# Design review: a minibinder for a putative Clostridium transcriptional regulator

The target is a putative transcriptional regulator from Clostridium, or possibly one domain of it.

Target sequence: MAKINKTKYALLGVLSIMSGSGYDIKKFCDSSIGYFWNENYGHIYPMLQRLEDEELITKEVKQTEGRPAKNIYSITQKGRDQLQEWLMLPMEYEPKRSEFLLRIFLSKDIPIEVMKEKIKKVKEKCEEELKQYSEIENILSTKLQNVDKKSTILYLSTVNYGVKMEEAQIKWCEEILKKLEEV

Starting binder: SEADELMEELISLLRELLEFLKRNKNASYKSPLVFISAAAADSVRSSASSEAMEEYNRVFNEVMDQFDENRRR

All structures and outcomes here are computational predictions, untested by experiment.

## 1. Arg23Gln, Asn26Gln, Pro32Leu

Binder Arg23 (helix 1) forms a salt bridge with target Glu135, and loop residue Asn26 has no steady contact. Pro32 (helix 2) rests on target Tyr35, Leu140, Tyr155 and Val159.

In this binder, the changes are predicted to leave binding about the same. The salt bridge goes, while Leu32 trades target Leu140 and Tyr155 for Phe36 and Thr158, suggesting some latitude at both positions. Only improvements are carried forward, so the starting design remains the running best.

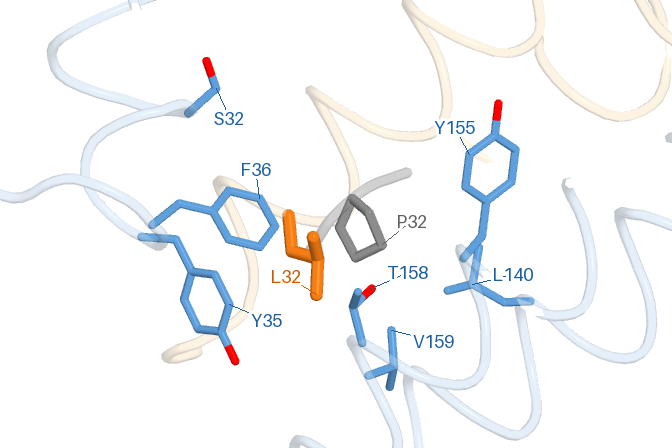
Pro32Leu near target Tyr35, Phe36 and Val159, with the old side chain gray, the new one orange and target residues blue. Only one of the repeated predictions is pictured each time, with dashes for its possible hydrogen bonds; the description keeps to bonds found in a majority of the models.

## 2. Ser28Asn, Ser31Gly

In binder helix 2, Ser28 grazes target Glu129 and Gln132, and Ser31 lies against target Ile136.

Following these changes, the modelled complex shows essentially unchanged binding. Asn28 makes no steady contact and Gly31 only brushes the target, so neither serine seems to contribute much.

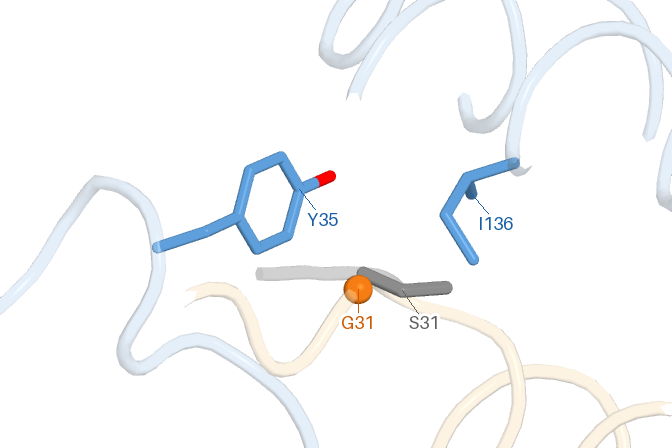
Ser31Gly beside target Tyr35 and Ile136.

## 3. Leu6Phe, Leu33Tyr, Phe35Leu

Binder Leu6 (helix 1) grazes target Asn146. In helix 2, Leu33 contacts target Ile136 and Leu140, while Phe35 sits among target Ile17, Phe28, Ser32 and Tyr155.

These changes are expected to weaken the complex, and no reliable binding pose emerges. Tyrosine may crowd one hydrophobic patch while leucine underfills the other, but their effects cannot be separated.

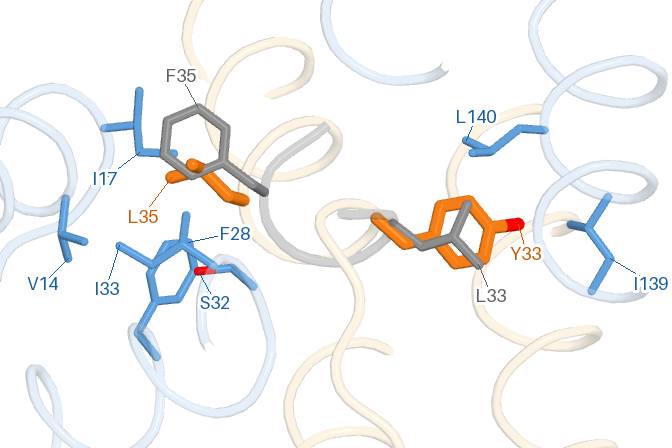
Phe35Leu and Leu33Tyr laid onto the earlier pose, near target Ile17, Phe28 and Leu140.

## 4. Tyr29Gln, Ile36Leu, Asp42His

In binder helix 2, Tyr29 touches target Ser31, Ile36 touches target Leu144 and Tyr155, and Asp42 skims target Ser16 and Ile17.

This candidate is predicted to bind more avidly than the running best and replaces it. Leu36 additionally reaches target Val147, His42 settles on target Ile17, and Gln29 makes only glancing contact. Better coverage of hydrophobic surface may explain the gain, though no change is isolated.

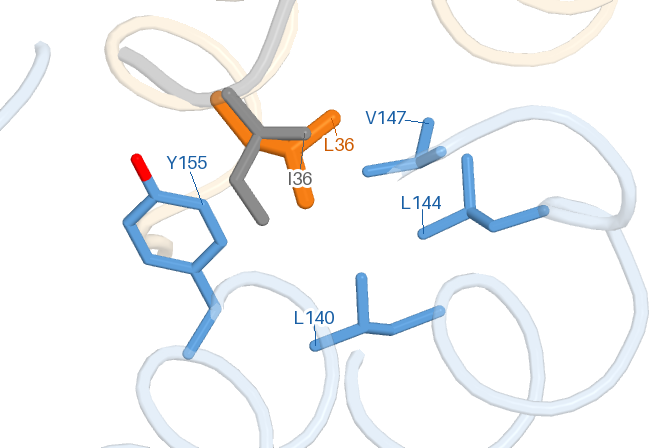
Ile36Leu among target Leu144, Val147 and Tyr155.

## 5. Phe20Arg, Arg23Tyr, Ala27Tyr, Phe60Met

Binder Phe20 (helix 1) covers target Gln132, Glu135 and Ile136, and Arg23 pairs with that glutamate. Ala27 (loop) touches target Gln132, and Phe60 (helix 3) meets target Phe28.

Compared with the running best, these changes produce looser predicted binding. Arg20 takes over the salt bridge and Tyr27 keeps its partner, but Tyr23 and Met60 make no steady contact. The new charge pair probably cannot replace the lost aromatic packing.

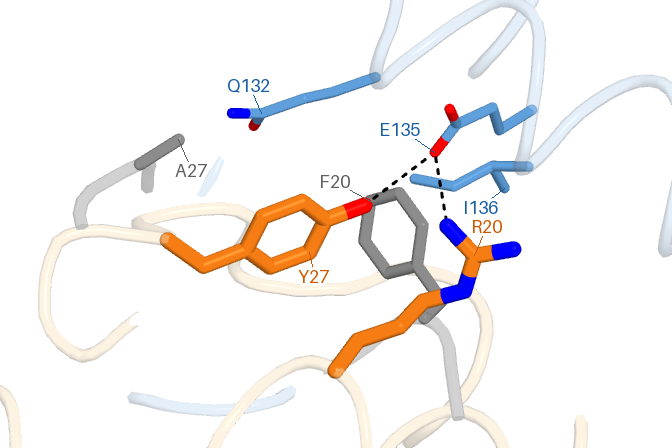
Phe20Arg and Ala27Tyr beside target Gln132, Glu135 and Ile136.

## 6. Asn24Gly, Leu33Met, Phe35Tyr

Binder loop residue Asn24 brushes target Gln132 and Glu135. Leu33 lies on target Ile136, Ile139 and Leu140, and Phe35 occupies the site by target Ile17 and Phe28.

In this binder, the changes reduce predicted binding. Gly24 loses touch, but Met33 and Tyr35 keep their predecessors' partners, so contacts explain little. Placing a hydroxyl in a largely hydrophobic site may be costly.

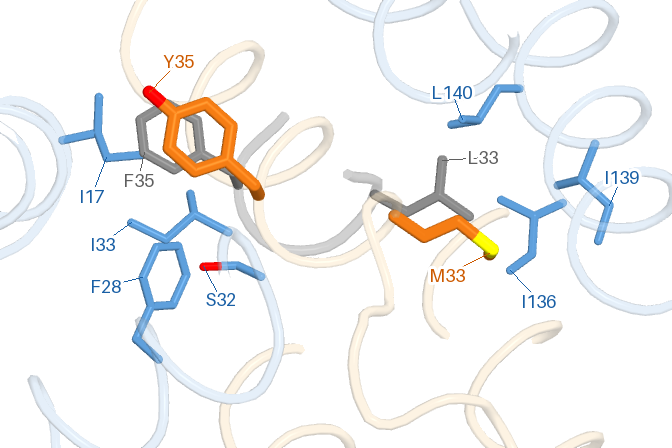
Phe35Tyr and Leu33Met near target Ile17, Phe28, Ile136 and Leu140.

## 7. Ser31Ala, Leu33Phe, Phe60Tyr

Binder Ser31 and Leu33 both touch target Ile136, with Leu33 also reaching Ile139 and Leu140. Binder Phe60 rests on target Phe28.

Following these changes, the modelled complex shows impaired binding. Tyr60 keeps its contact, but Ala31 leaves target Ile136 and Phe33 loses target Ile139. Since glycine is tolerated at 31, a poorly fitting ring at 33 or the hydroxyl at 60 is the likelier cause.

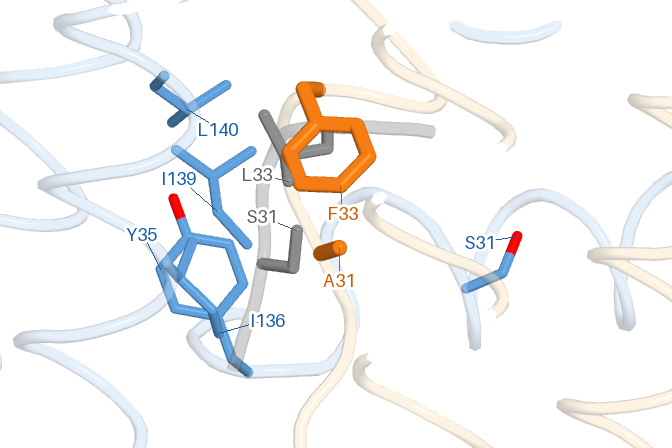
Leu33Phe and Ser31Ala near target Ile136, Ile139 and Leu140.

## 8. Glu9Gln, Lys30Ala, Ser31Gly, Asp68Val

Binder Glu9 (helix 1) hydrogen-bonds to the target loop at Gln145 and Asn146. Lys30 (helix 2) pairs with target Glu129 and touches Tyr35 and Tyr133, while Ser31 meets target Ile136. Asp68 (helix 3) pairs with target Lys27.

These changes are expected to strengthen the complex, and the candidate becomes the running best. Both salt bridges vanish, and Gln9 and Gly31 make only light contact. Ala30 now meets target Ile136, and Val68 lies against target Lys27. Smaller side chains may let helix 2 seat better, although Ser31Gly gave no gain in candidate 2.

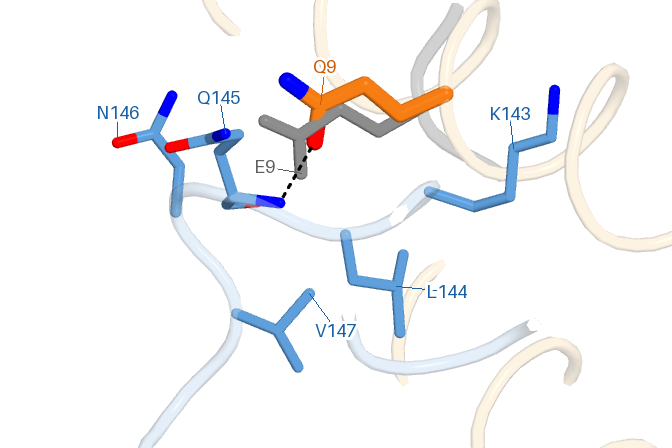
Glu9Gln beside the target loop from Lys143 to Val147.

## 9. Ser28Asn, Leu33Asn, Phe35Tyr, Arg71Lys

Binder Ser28 grazes target Tyr35, and Arg71 (helix 3) grazes target Asp30. Leu33 contacts target Ile136 and Leu140, and Phe35 sits by target Ile17 and Phe28.

This candidate is predicted to bind far less avidly than the running best. Asn28 rests on target Tyr35, binder Tyr35 hydrogen-bonds to the backbone of target Gly13, and Lys71 pairs with target Asp30, though near the like-charged Lys26. Asn33 loses target Ile136, and a polar amide on this hydrophobic patch probably helps outweigh the new bonds.

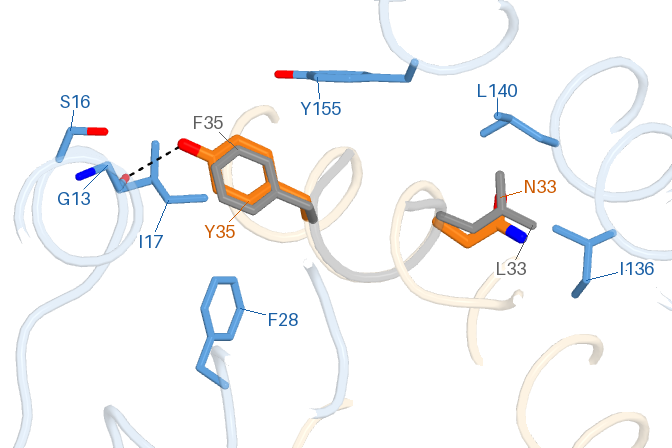
Phe35Tyr and Leu33Asn near target Gly13, Phe28, Ile136 and Leu140.

## 10. Phe20Arg, Leu33Trp, Val34Asn, His42Pro

Binder Phe20 spans target Gln132, Glu135, Ile136 and Ile139. In helix 2, Leu33 contacts target Ile136 and Leu140, Val34 contacts target Phe28 and Ser32, and His42 touches target Ile17 and hydrogen-bonds to its backbone.

Against the running best, these changes produce far looser predicted binding, with no dependable pose. Polar replacements for hydrophobic contacts, a bulky tryptophan and a helix-breaking proline could each contribute.

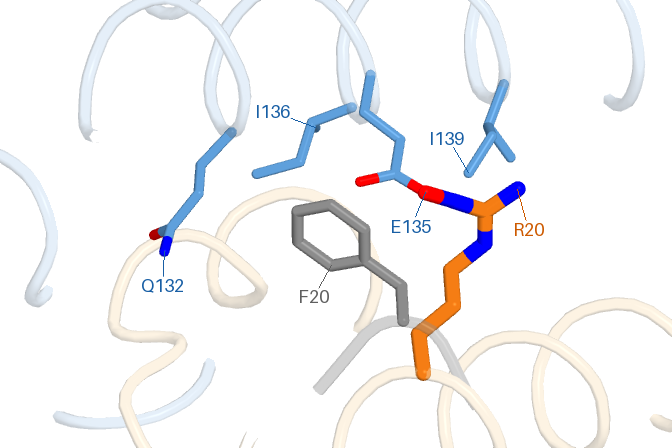
Phe20Arg with target Gln132, Glu135, Ile136 and Ile139.

## 11. Arg23Tyr, Val68Tyr

Binder Arg23 pairs with target Glu135, and Val68 lies against target Lys27.

In this binder, the changes sharply reduce predicted binding. Binder Tyr23 has no steady partner, Tyr68 only skims target Tyr23, and binder Gln29 loses target Tyr35 and Ile136. Candidate 1 tolerated losing the salt bridge, so the bulky rings may be shifting the binder.

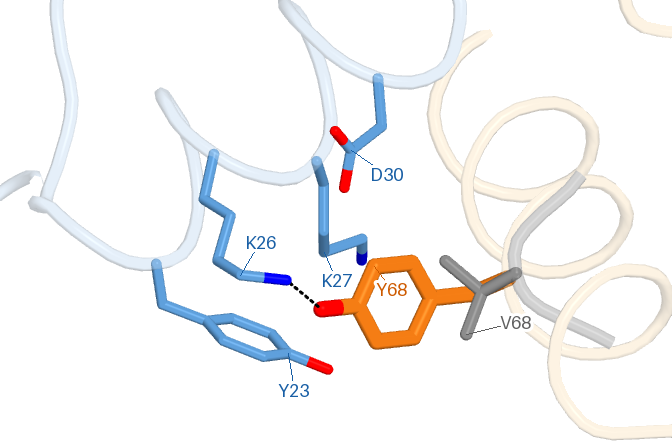
Val68Tyr near target Tyr23, Lys26, Lys27 and Asp30.

## 12. Leu10Glu, Asn24Lys, Ala39Arg, Phe67Asn

Binder Leu10 (helix 1) grazes target Leu144, and Asn24 hydrogen-bonds to target Gln132. Ala39 (helix 2) fits against target Ile17 and Tyr155, and Phe67 (helix 3) touches target Ser31.

Following these changes, the modelled complex shows impaired binding. Lys24 pairs with target Glu135, Arg39 with target Asp148, and Asn67 hydrogen-bonds to target Ser31. However, Glu10 makes no steady contact and binder Leu13 loses target Leu144. The polar gains apparently fail to repay the lost packing and the cost of shedding water.

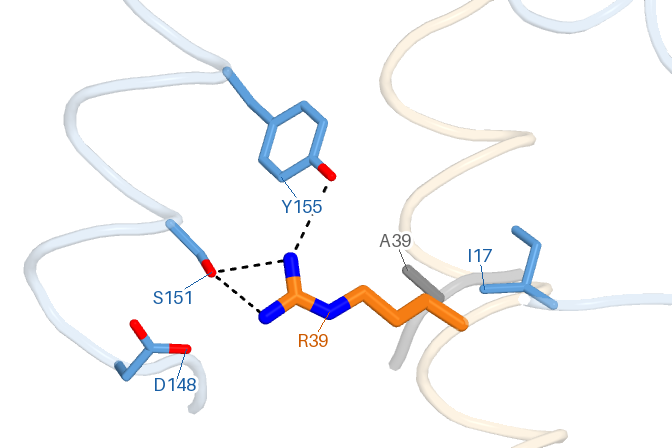
Ala39Arg among target Ile17, Asp148, Ser151 and Tyr155.

## 13. Ala27Phe, Ala30Leu, Val34Met, Met64Phe

Binder Ala27 brushes target Gln132, Ala30 touches target Ile136, and Val34 meets target Phe28 and Ser32. Met64 (helix 3) lies on target Lys27, Phe28 and Ser31.

These changes are expected to weaken the complex greatly, and no credible pose is found. Every replacement is larger, so crowding is plausible, though its location is unknown.

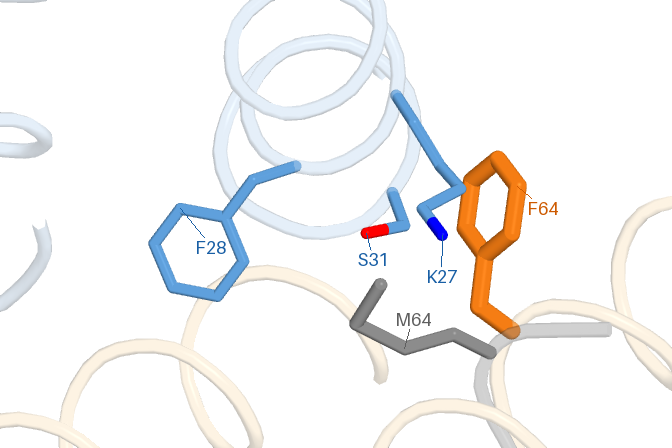
Met64Phe with target Lys27, Phe28 and Ser31.

## 14. Phe20Glu, Arg23Phe, Phe35Met, Phe67Tyr

Binder Phe20 and Arg23 both engage target Glu135, with Phe20 also covering Ile136 and Ile139. Phe35 contacts target Ile17, Phe28 and Ile33, among others, and Phe67 touches target Ser31.

This candidate is predicted to bind far less avidly than the running best. Glu20 puts a negative charge beside target Glu135, and Phe23 offers no compensating salt bridge. Met35 loses target Ile33, while Tyr67 keeps its contact. Repulsion and lost packing probably combine.

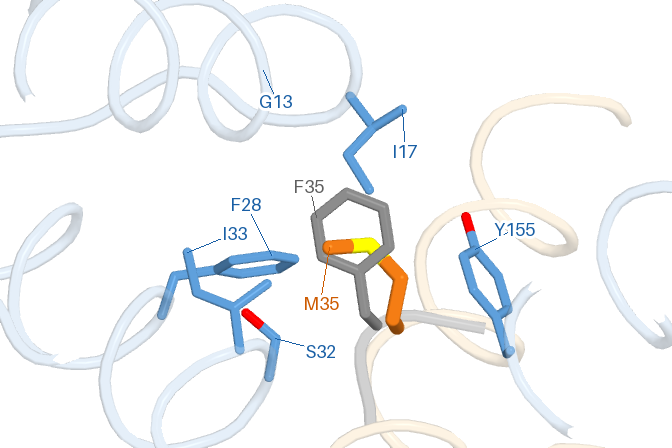
Phe35Met among target Ile17, Phe28, Ile33 and Tyr155.

## 15. Gln9Val, Leu17Gln, Ala39Ser, Arg71Asn

Binder Gln9 skims the target loop from Lys143 to Asn146, Leu17 (helix 1) grazes target Ile139, and Arg71 grazes target Asp30. Ala39 touches target Ile17 and Tyr155.

Relative to the running best, these changes produce much looser predicted binding. Ser39 loses target Tyr155, Asn71 loses touch, and Val9 and Gln17 make only faint contact. These small losses hardly explain the drop; a polar residue at 17 might also unsettle the binder's own core.

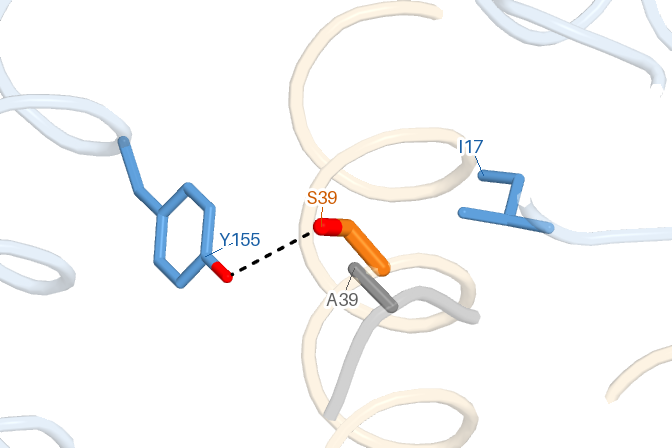
Ala39Ser beside target Ile17 and Tyr155.

## 16. Gln29Leu, Phe35Tyr, Ala38Thr, His42Phe

Binder Gln29 by now hydrogen-bonds to target Glu129 and Gln132 and lies against Tyr35, Tyr133 and Ile136. Further along helix 2, Phe35 and Ala38 touch target Phe28, and His42 bonds to the backbone of target Ile17.

In this binder, the changes reduce predicted binding. Thr38 adds contact with target Ile17, and binder Tyr35 again bonds to target Gly13. Leu29 and Phe42 cannot make their predecessors' side-chain hydrogen bonds, a likely cost.

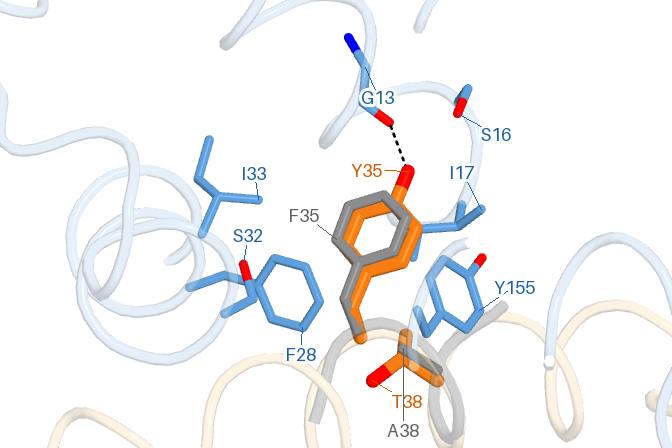
Phe35Tyr and Ala38Thr near target Gly13, Ile17 and Phe28.

## 17. Leu6Asn, Gln29Thr

Binder Leu6 brushes target Asn146 and Val147, while Gln29 bonds to target Glu129 and Gln132 amid its packing contacts.

Following these changes, the modelled complex shows severely impaired binding. Asn6 remains peripheral, and Thr29 retains only target Tyr133. Threonine is probably too short to reach glutamine's partners, although Leu6Asn may share the blame.

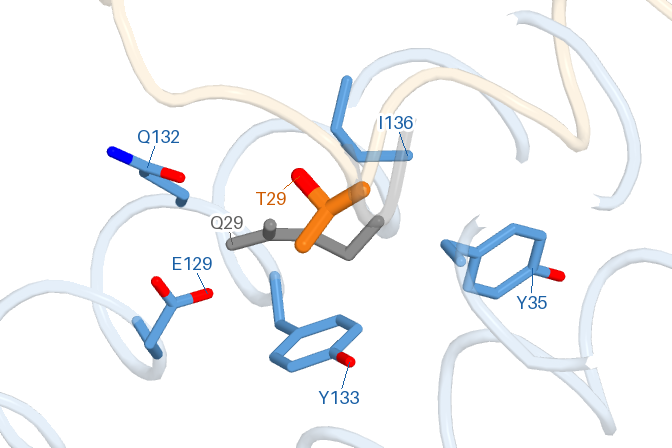
Gln29Thr among target Tyr35, Glu129, Gln132, Tyr133 and Ile136.

## 18. Leu13Phe, Leu17Ile

In binder helix 1, Leu13 rests on target Lys143 and Leu144, and Leu17 grazes target Ile139.

These changes are expected to strengthen the complex, and both are kept. Phe13 and Ile17 each press against target Ile139, while binder Glu16 trades its salt bridge with target Lys143 for a hydrogen bond to Thr142. Fuller burial of that isoleucine probably drives the gain.

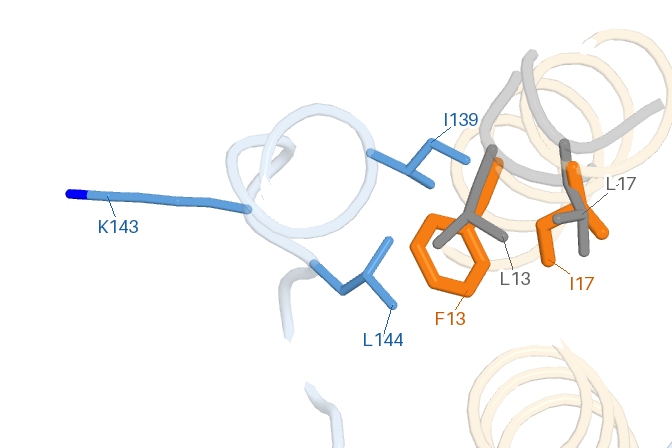
Leu13Phe and Leu17Ile near target Ile139, Lys143 and Leu144.

## The final design and what the target wants

Candidate 18 is the best overall, combining the changes from candidates 4, 8 and 18. It is predicted to bind far better than the start, with a confidently modelled interface.

Final binder: SEADELMEQLISFLREILEFLKRNKNASQAGPLVFLSAAAAHSVRSSASSEAMEEYNRVFNEVMDQFVENRRR

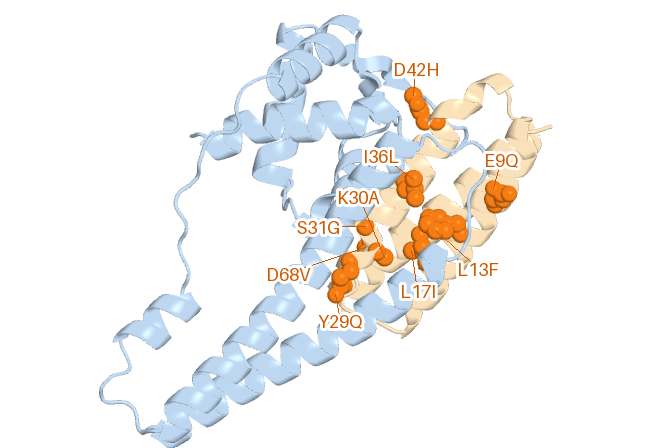
The final complex, with the target pale blue, the binder pale orange and side chains that differ from the start as orange spheres.

The predictions favor closely fitted hydrophobic side chains on two target surfaces. Binder Phe13, Ile17, Phe20 and Leu33 cover the patch formed by target Ile136, Ile139 and Leu140. Binder Phe35, Leu36, Ala38 and Ala39 cover the region around target Ile17, Phe28 and Tyr155, supported by His42, Phe60 and Met64. Between these surfaces, they favor small residues at binder 30 and 31 and a long, neutral hydrogen-bonding side chain at 29, where glutamine reaches target Glu129 and Gln132.

Every candidate replacing binder Phe20, Leu33 or Phe35 fares worse, though always with other changes present. The predictions also argue against acid beside target Glu135, polar residues on the hydrophobic patches, and added bulk at binder 23, 30, 34, 64 or 68. Salt bridges appear negotiable, and the predictions do not favor giving up packing to gain one.